The target surface that this binder covers has two parts. One is a largely helical patch, where tyrosine and methionine side chains offer room for nonpolar packing. The other is a cysteine-rich loop, whose exposed backbone offers hydrogen-bond partners. Both belong to a cysteine-rich VLP domain-containing protein from Clostridium.

The target sequence is: MENRFCKKCLMNEVMGQAEYKHMQDYISNIDSFIKTEEKDYKERLGICMDCDNLINGMCKLCGCYVEMRAAVKKNYCPNIERKWDKIS

The starting design is a 94-residue minibinder: SPELQTDLDFRIFMLNIWTSRAKSKELIKLIKENIEALKEYKKTGISPNEAIIRAKKILQFLKDNEGKDDFKQPAYTELLTNMLKESVDFLEAQ

All structures here, and the direction of every change in binding, are computed predictions that no measurement has confirmed.

The binder meets the target with two helices. On helix 1, F10 and F13 lie among target residues including M23, Y26 and M68, while M14 and R21 reach target Y65. Helix 4 sets L79, N82 and M83 along the target loop from I55 to G63, and its E86 forms a salt bridge with target R69. Each trial is built on and compared with the template, meaning the best design so far, which at first is the starting design.

Trial 1 combines D9T, I17V and N82F, and comes out far behind in the prediction. The substitutions at binder positions 9 and 17 leave their contacts much as they were. At position 82, asparagine hydrogen-bonds to the backbone of target K60 and rests against L61 and C62, whereas phenylalanine only leans on K60. The ring cannot replace that hydrogen bond, a plausible cost, although this trial does not isolate it.

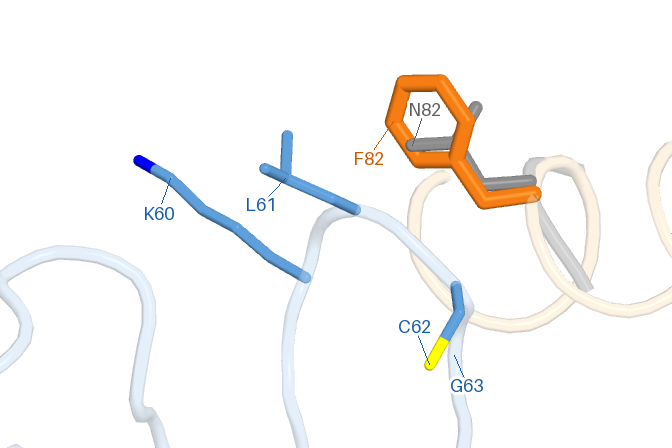
Binder substitution N82F beside target K60, L61, C62 and G63, with the old side chain gray, the new one orange and target residues blue. In every panel, a dashed line is a polar contact in that particular model; the discussion ignores those that don't recur across predictions.

Trial 2 makes Y76L, E78D and N82L, and the prediction puts it far behind. In the template, binder Y76 touches target F5, E78 grazes target K60, and N82 bonds to the K60 backbone. The variant cannot be placed reliably on the target, so there are no new contacts to explain the result.

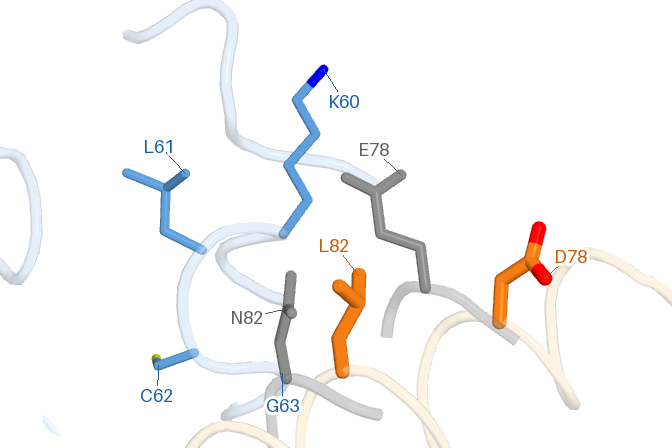
Binder substitutions N82L and E78D, with target K60, L61, C62 and G63.

With E3D, F10W and L79E, trial 3 also comes out far behind. Its position on the target is uncertain, leaving only the old contacts to reason from. Binder E3 lies against target I34 and K74, F10 against Y26, C64 and M68, and L79 against I55, M58 and K60. A larger ring at 10 or a charge at 79 could disturb these mostly nonpolar contacts.

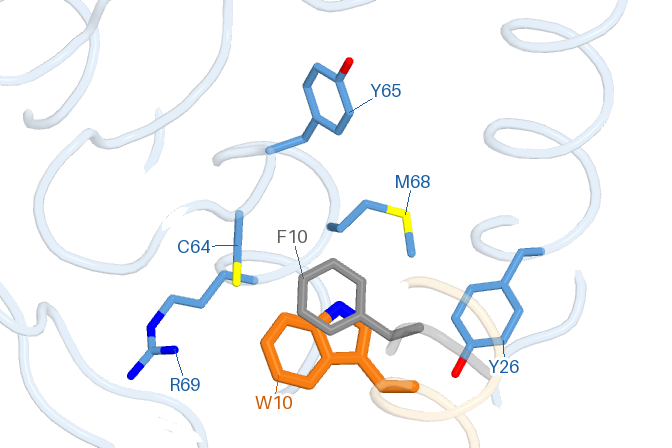
Binder substitution F10W among target Y26, C64, Y65, M68 and R69.

Trial 4, N82S alone, comes out about level, so the template stays. Serine keeps the hydrogen bond to the backbone of target K60 and the contact with C62, though it gives up L61. Elsewhere, binder F10 gains a backbone hydrogen bond to target Y26. A small hydroxyl group appears able to stand in for the amide at 82.

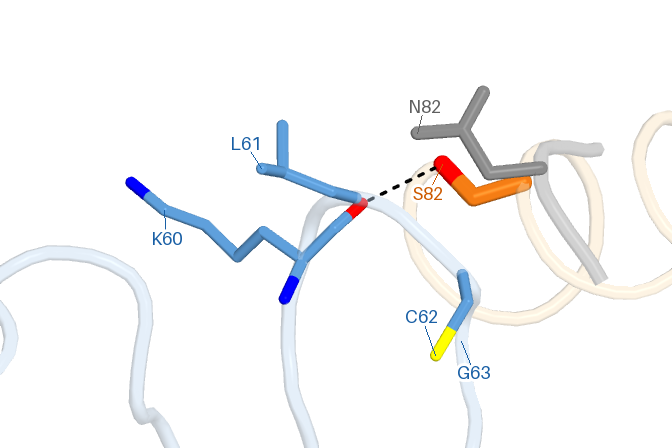
Binder substitution N82S next to target K60, L61, C62 and G63.

In trial 5, R21F leaves the prediction about even and is not kept. Arginine's hydrogen bond to target Y65 gives way to faint contact with M58 and Y65, while binder Y76 gains a hydrogen bond to target N56. Either the arginine bond is worth little or the other changes offset its loss.

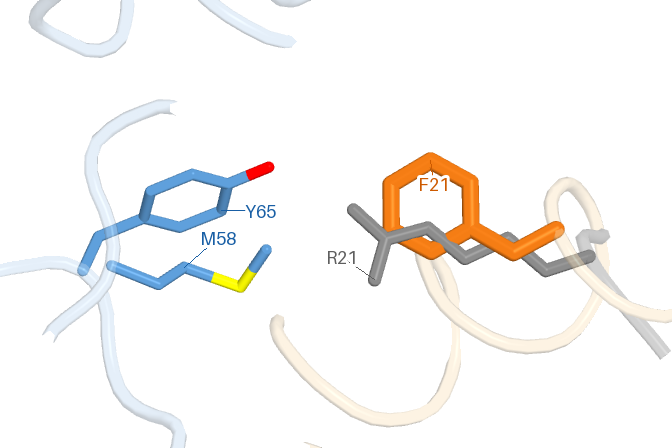
Binder substitution R21F near target M58 and Y65.

Trial 6 brings together T6K, I17L and Y76L, and falls behind in the prediction. Binder T6 has a backbone hydrogen bond to target Y26 and touches I30, but the lysine merely brushes N29. The new leucines at 17 and 76 contact target E19 and F5, respectively. Although binder F10 gains target M23, helix 1 loses contacts with target D31, I34 and M68, which suggests that it sits less snugly.

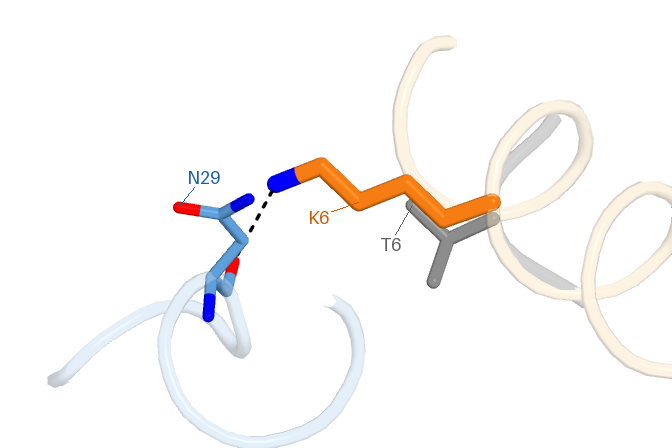
Binder substitution T6K near target N29, with the old binder laid onto the new pose.

Trial 7 carries F10Y, I17H and N82T, and comes out behind. Binder Y10 keeps the phenylalanine's neighbours and adds a backbone hydrogen bond to target Y26. Binder H17 bonds to target Y65, while R21 trades that partner for a salt bridge with target E19. Threonine at 82 stays against the loop but, despite its hydroxyl, lacks the bond to target K60. That loss may outweigh the gains.

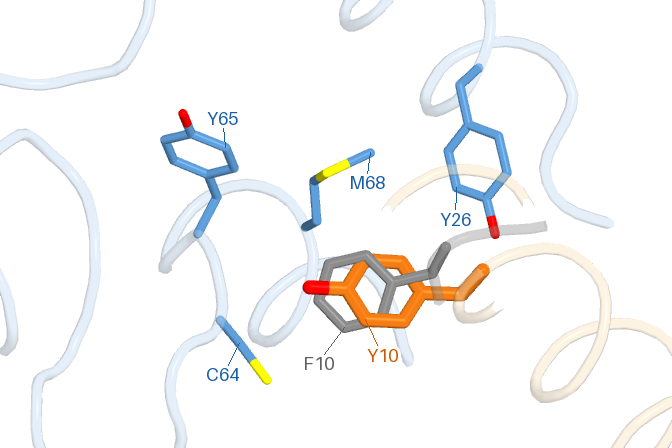
Binder substitution F10Y with target Y26, C64, Y65 and M68.

The single substitution N82I puts trial 8 behind in the prediction. Isoleucine touches target K60 and C62 without the hydrogen bond, and binder P2 loses target D31. Compare serine, which keeps the bond and holds level. The inference is that position 82 needs a well-placed hydrogen-bonding group, since a nonpolar side chain can screen backbone from water while offering it no partner.

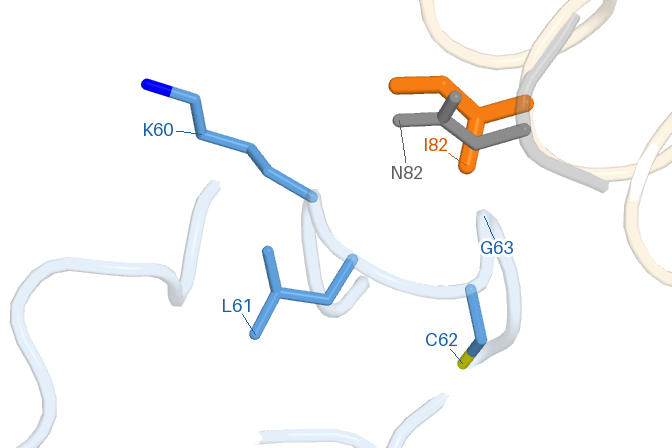
Binder substitution N82I beside target K60, L61, C62 and G63.

Trial 9, L79M, finishes about level with the template and is not carried forward. Methionine retains leucine's contacts with target I55, M58 and K60 and also reaches G63. Binder Y76 gains a hydrogen bond to target N56, and E78 settles against target K60. Either nonpolar side chain seems to serve, and the added contacts bring no clear predicted benefit.

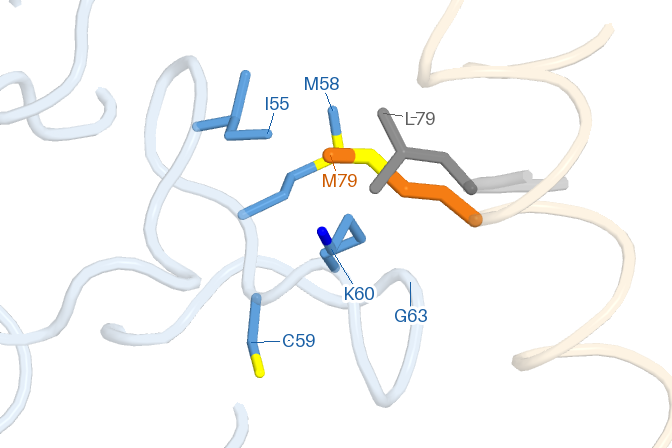
Binder substitution L79M among target I55, M58, C59, K60 and G63.

For trial 10, with M14H, R21M and N82D, the prediction lands far behind. Histidine at 14 extends the contact with target Y65 to C64 and M68 and bonds to the Y65 backbone. However, binder M21 finds no lasting partner, T6 loses target I30, and D82 only skims the loop. Aspartate resembles asparagine in shape but cannot donate a hydrogen bond to a backbone carbonyl, which may explain part of the drop.

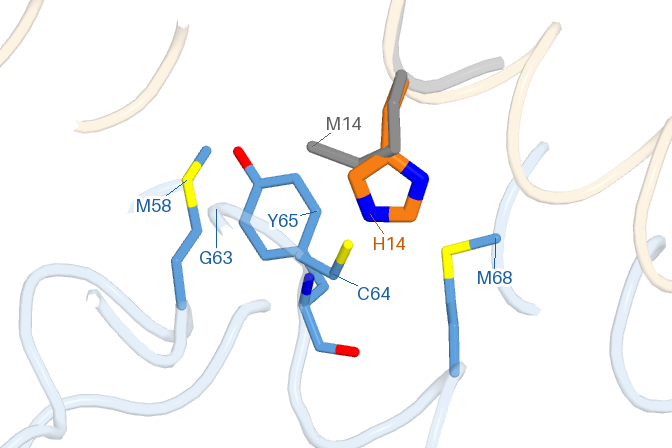
Binder substitution M14H with target M58, G63, C64, Y65 and M68.

Trial 11 joins P2H, T6K and N82F, and comes out far behind. The replaced residues hold target D31, Y26 and I30 on helix 1 and the K60 backbone on helix 4. No dependable bound arrangement emerges for the variant, so the idea that both helices lose their footing remains a guess.

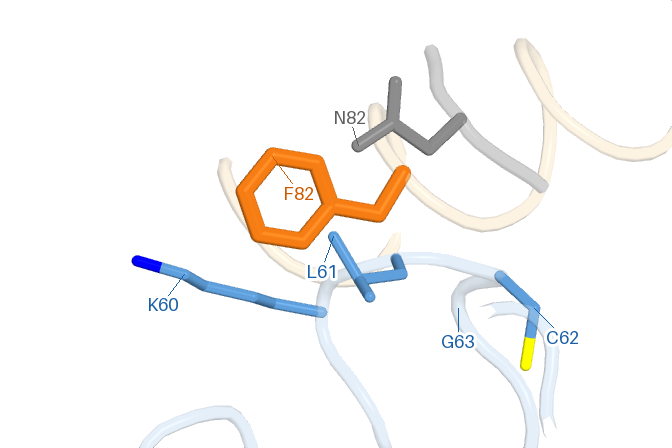
Binder substitution N82F, shown with target K60, L61, C62 and G63.

In trial 12, M14W, R21L and M83S leave the design behind in the prediction. Tryptophan keeps contact with target Y65 and bonds to the G63 backbone, and binder Y76 bonds to target N56. Meanwhile binder L21 has no steady partner, and S83 touches target G63 without the main-chain hydrogen bond that M83 makes to C62. These mixed changes do not single out a cause.

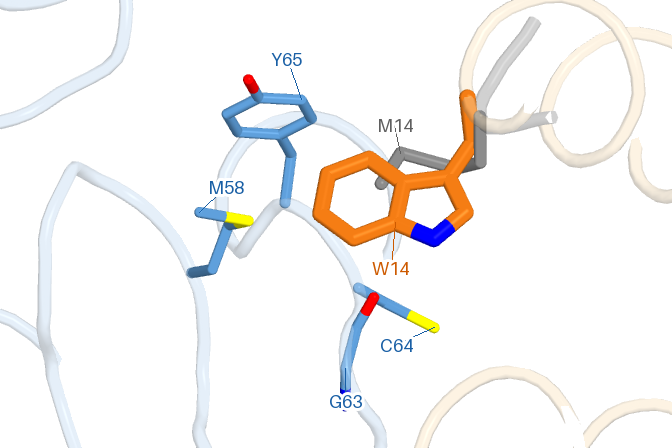
Binder substitution M14W beside target M58, G63, C64 and Y65.

Trial 13 makes only R21K and comes out ahead in the prediction, becoming the new template. Lysine retains the positive charge but only grazes target Y65, where arginine makes a hydrogen bond. Binder M14 gains contact with target C64. The smaller side chain might let helix 1 settle differently, but the contacts do not really explain the gain.

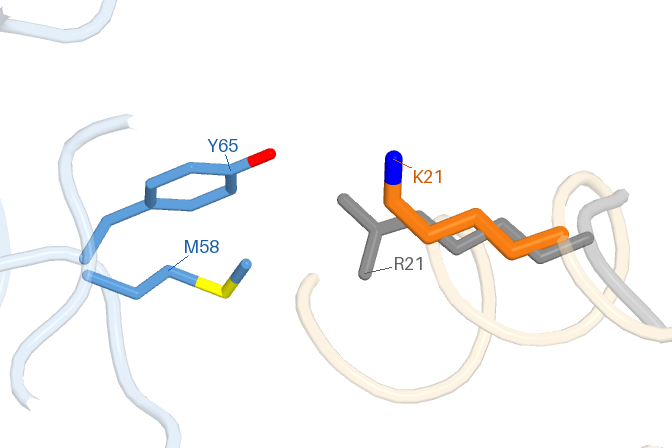
Binder substitution R21K near target M58 and Y65.

Trial 14 adds L79Y, M83T and E86W to this template and comes out behind. Tyrosine at 79 loses target I55, while threonine at 83 keeps the main-chain bond to target C62 and adds another hydrogen bond there. Tryptophan at 86 bonds to the backbone of target L61 and touches target C62, Y76 and P78, but the salt bridge to R69 is gone. Losing that charge pair or the I55 contact could be responsible.

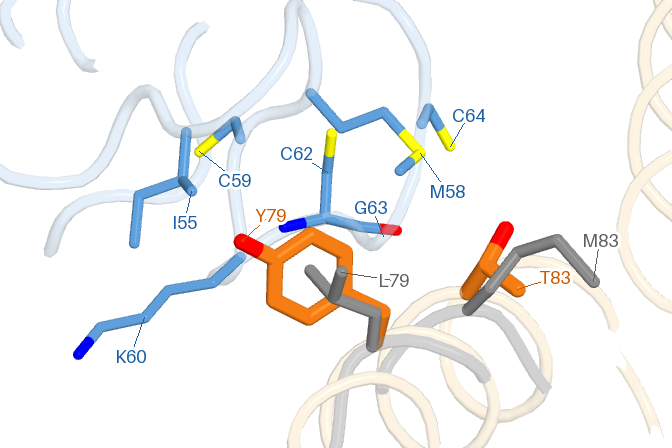
Binder substitutions L79Y and M83T along target I55, M58, K60, C62 and G63.

Trial 15 combines I17S, W18Y and M83N, and the prediction places it ahead, so all three join K21 in the template. Where binder I17 simply rests against target E19 and Y65, serine hydrogen-bonds to both. Binder W18 hardly reaches target M58 and G63, but tyrosine lies against M58 and bonds to the G63 backbone. Binder N83 also bonds to that backbone, giving up the main-chain bond to C62. Binder F10, F13 and M14 gain target R69, E19 and M58, respectively. Matching polar groups to polar partners probably helps, though no one substitution can take the credit.

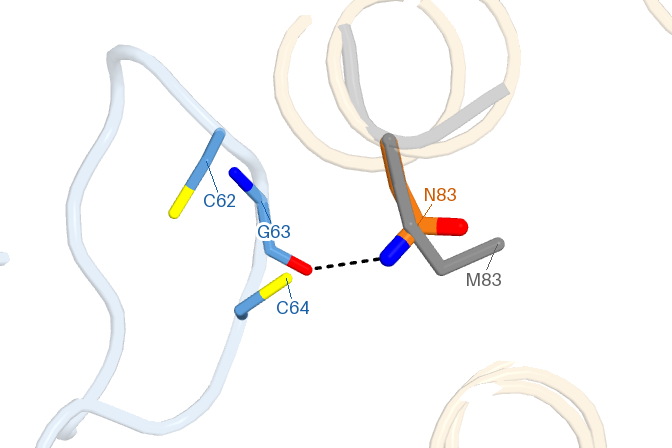
Binder substitution M83N next to target C62, G63 and C64.

With Q73I, in a binder loop, trial 16 comes out about even and is not kept. Glutamine's hydrogen bond to target N56 is exchanged for nonpolar contact with target F5. Binder K21 switches from a hydrogen bond with target Y65, present in the current template, to a salt bridge with E19, and binder Y18 loses target M58. The exchanges appear to cancel.

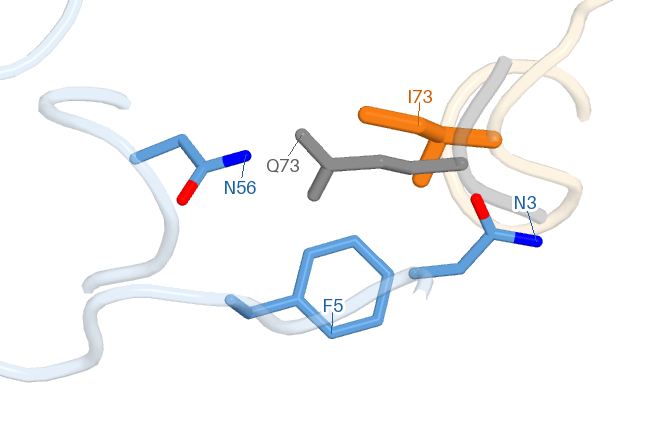
Binder substitution Q73I near target N3, F5 and N56.

Trial 17 makes F10W, F13I and Y18I, and ends far behind in the prediction. Binder W10 keeps target Y26 and M68 but loses C64 and R69. Binder I13 gains target Y26 but loses E19, H22 and Y65, and I18 makes no lasting contact. Binder D9 gains a hydrogen bond to target Y26, while T6 and K21 lose their hydrogen bonds. The template's aromatic rings seem to fit this surface as a set, although their separate contributions are unresolved.

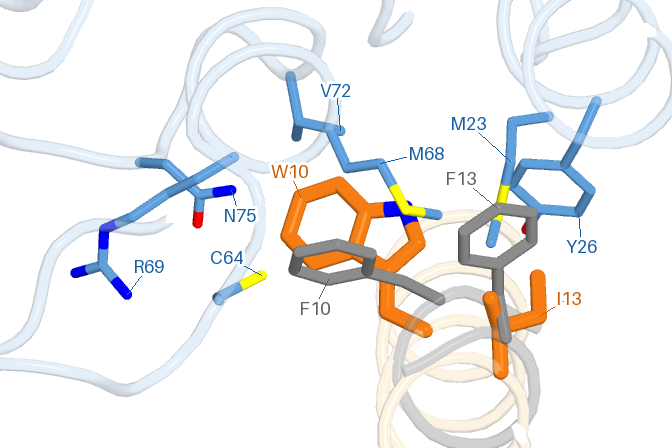
Binder substitutions F10W and F13I among target M23, Y26, C64, M68 and R69.

The best design overall is that of trial 15, which carries I17S, W18Y, R21K and M83N and comes out far ahead of the start in the prediction, with a confidently modelled interface.

Its sequence is: SPELQTDLDFRIFMLNSYTSKAKSKELIKLIKENIEALKEYKKTGISPNEAIIRAKKILQFLKDNEGKDDFKQPAYTELLTNNLKESVDFLEAQ

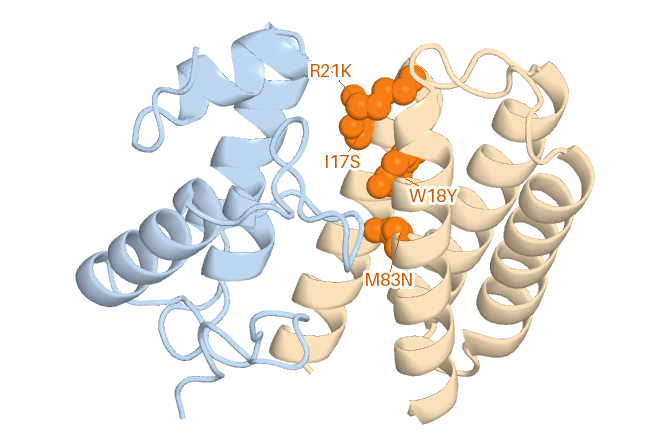
The whole final complex, with the target pale blue, the binder pale orange and the side chains that differ from the start as orange spheres.

Against this target, the predictions favor a nonpolar core on helix 1, with binder F10, F13 and M14 covering target M23, Y26, M58, C64, Y65 and M68. Around it, the favored design has threonine at 6 against target Y26 and I30, a small hydroxyl at 17 for E19 and Y65, and tyrosine at 18 for M58 and the G63 backbone. At 21, lysine is preferred to arginine.

On helix 4, the predictions favor leucine or methionine at 79 and compact polar side chains facing the target's loop backbone: asparagine or serine at 82 for K60, and asparagine at 83 for G63. The choices at 17, 18 and 83 are supported only as a group. Glutamate at 86 supplies the partner for target R69.

The clearest thing to avoid is a side chain at 82 that gives up the hydrogen bond to the target backbone. Combined substitutions also argue, less firmly, against lysine at 6, tryptophan at 10, removing the rings at 13 and 18, a charge or ring at 79, and losing the acid at 86.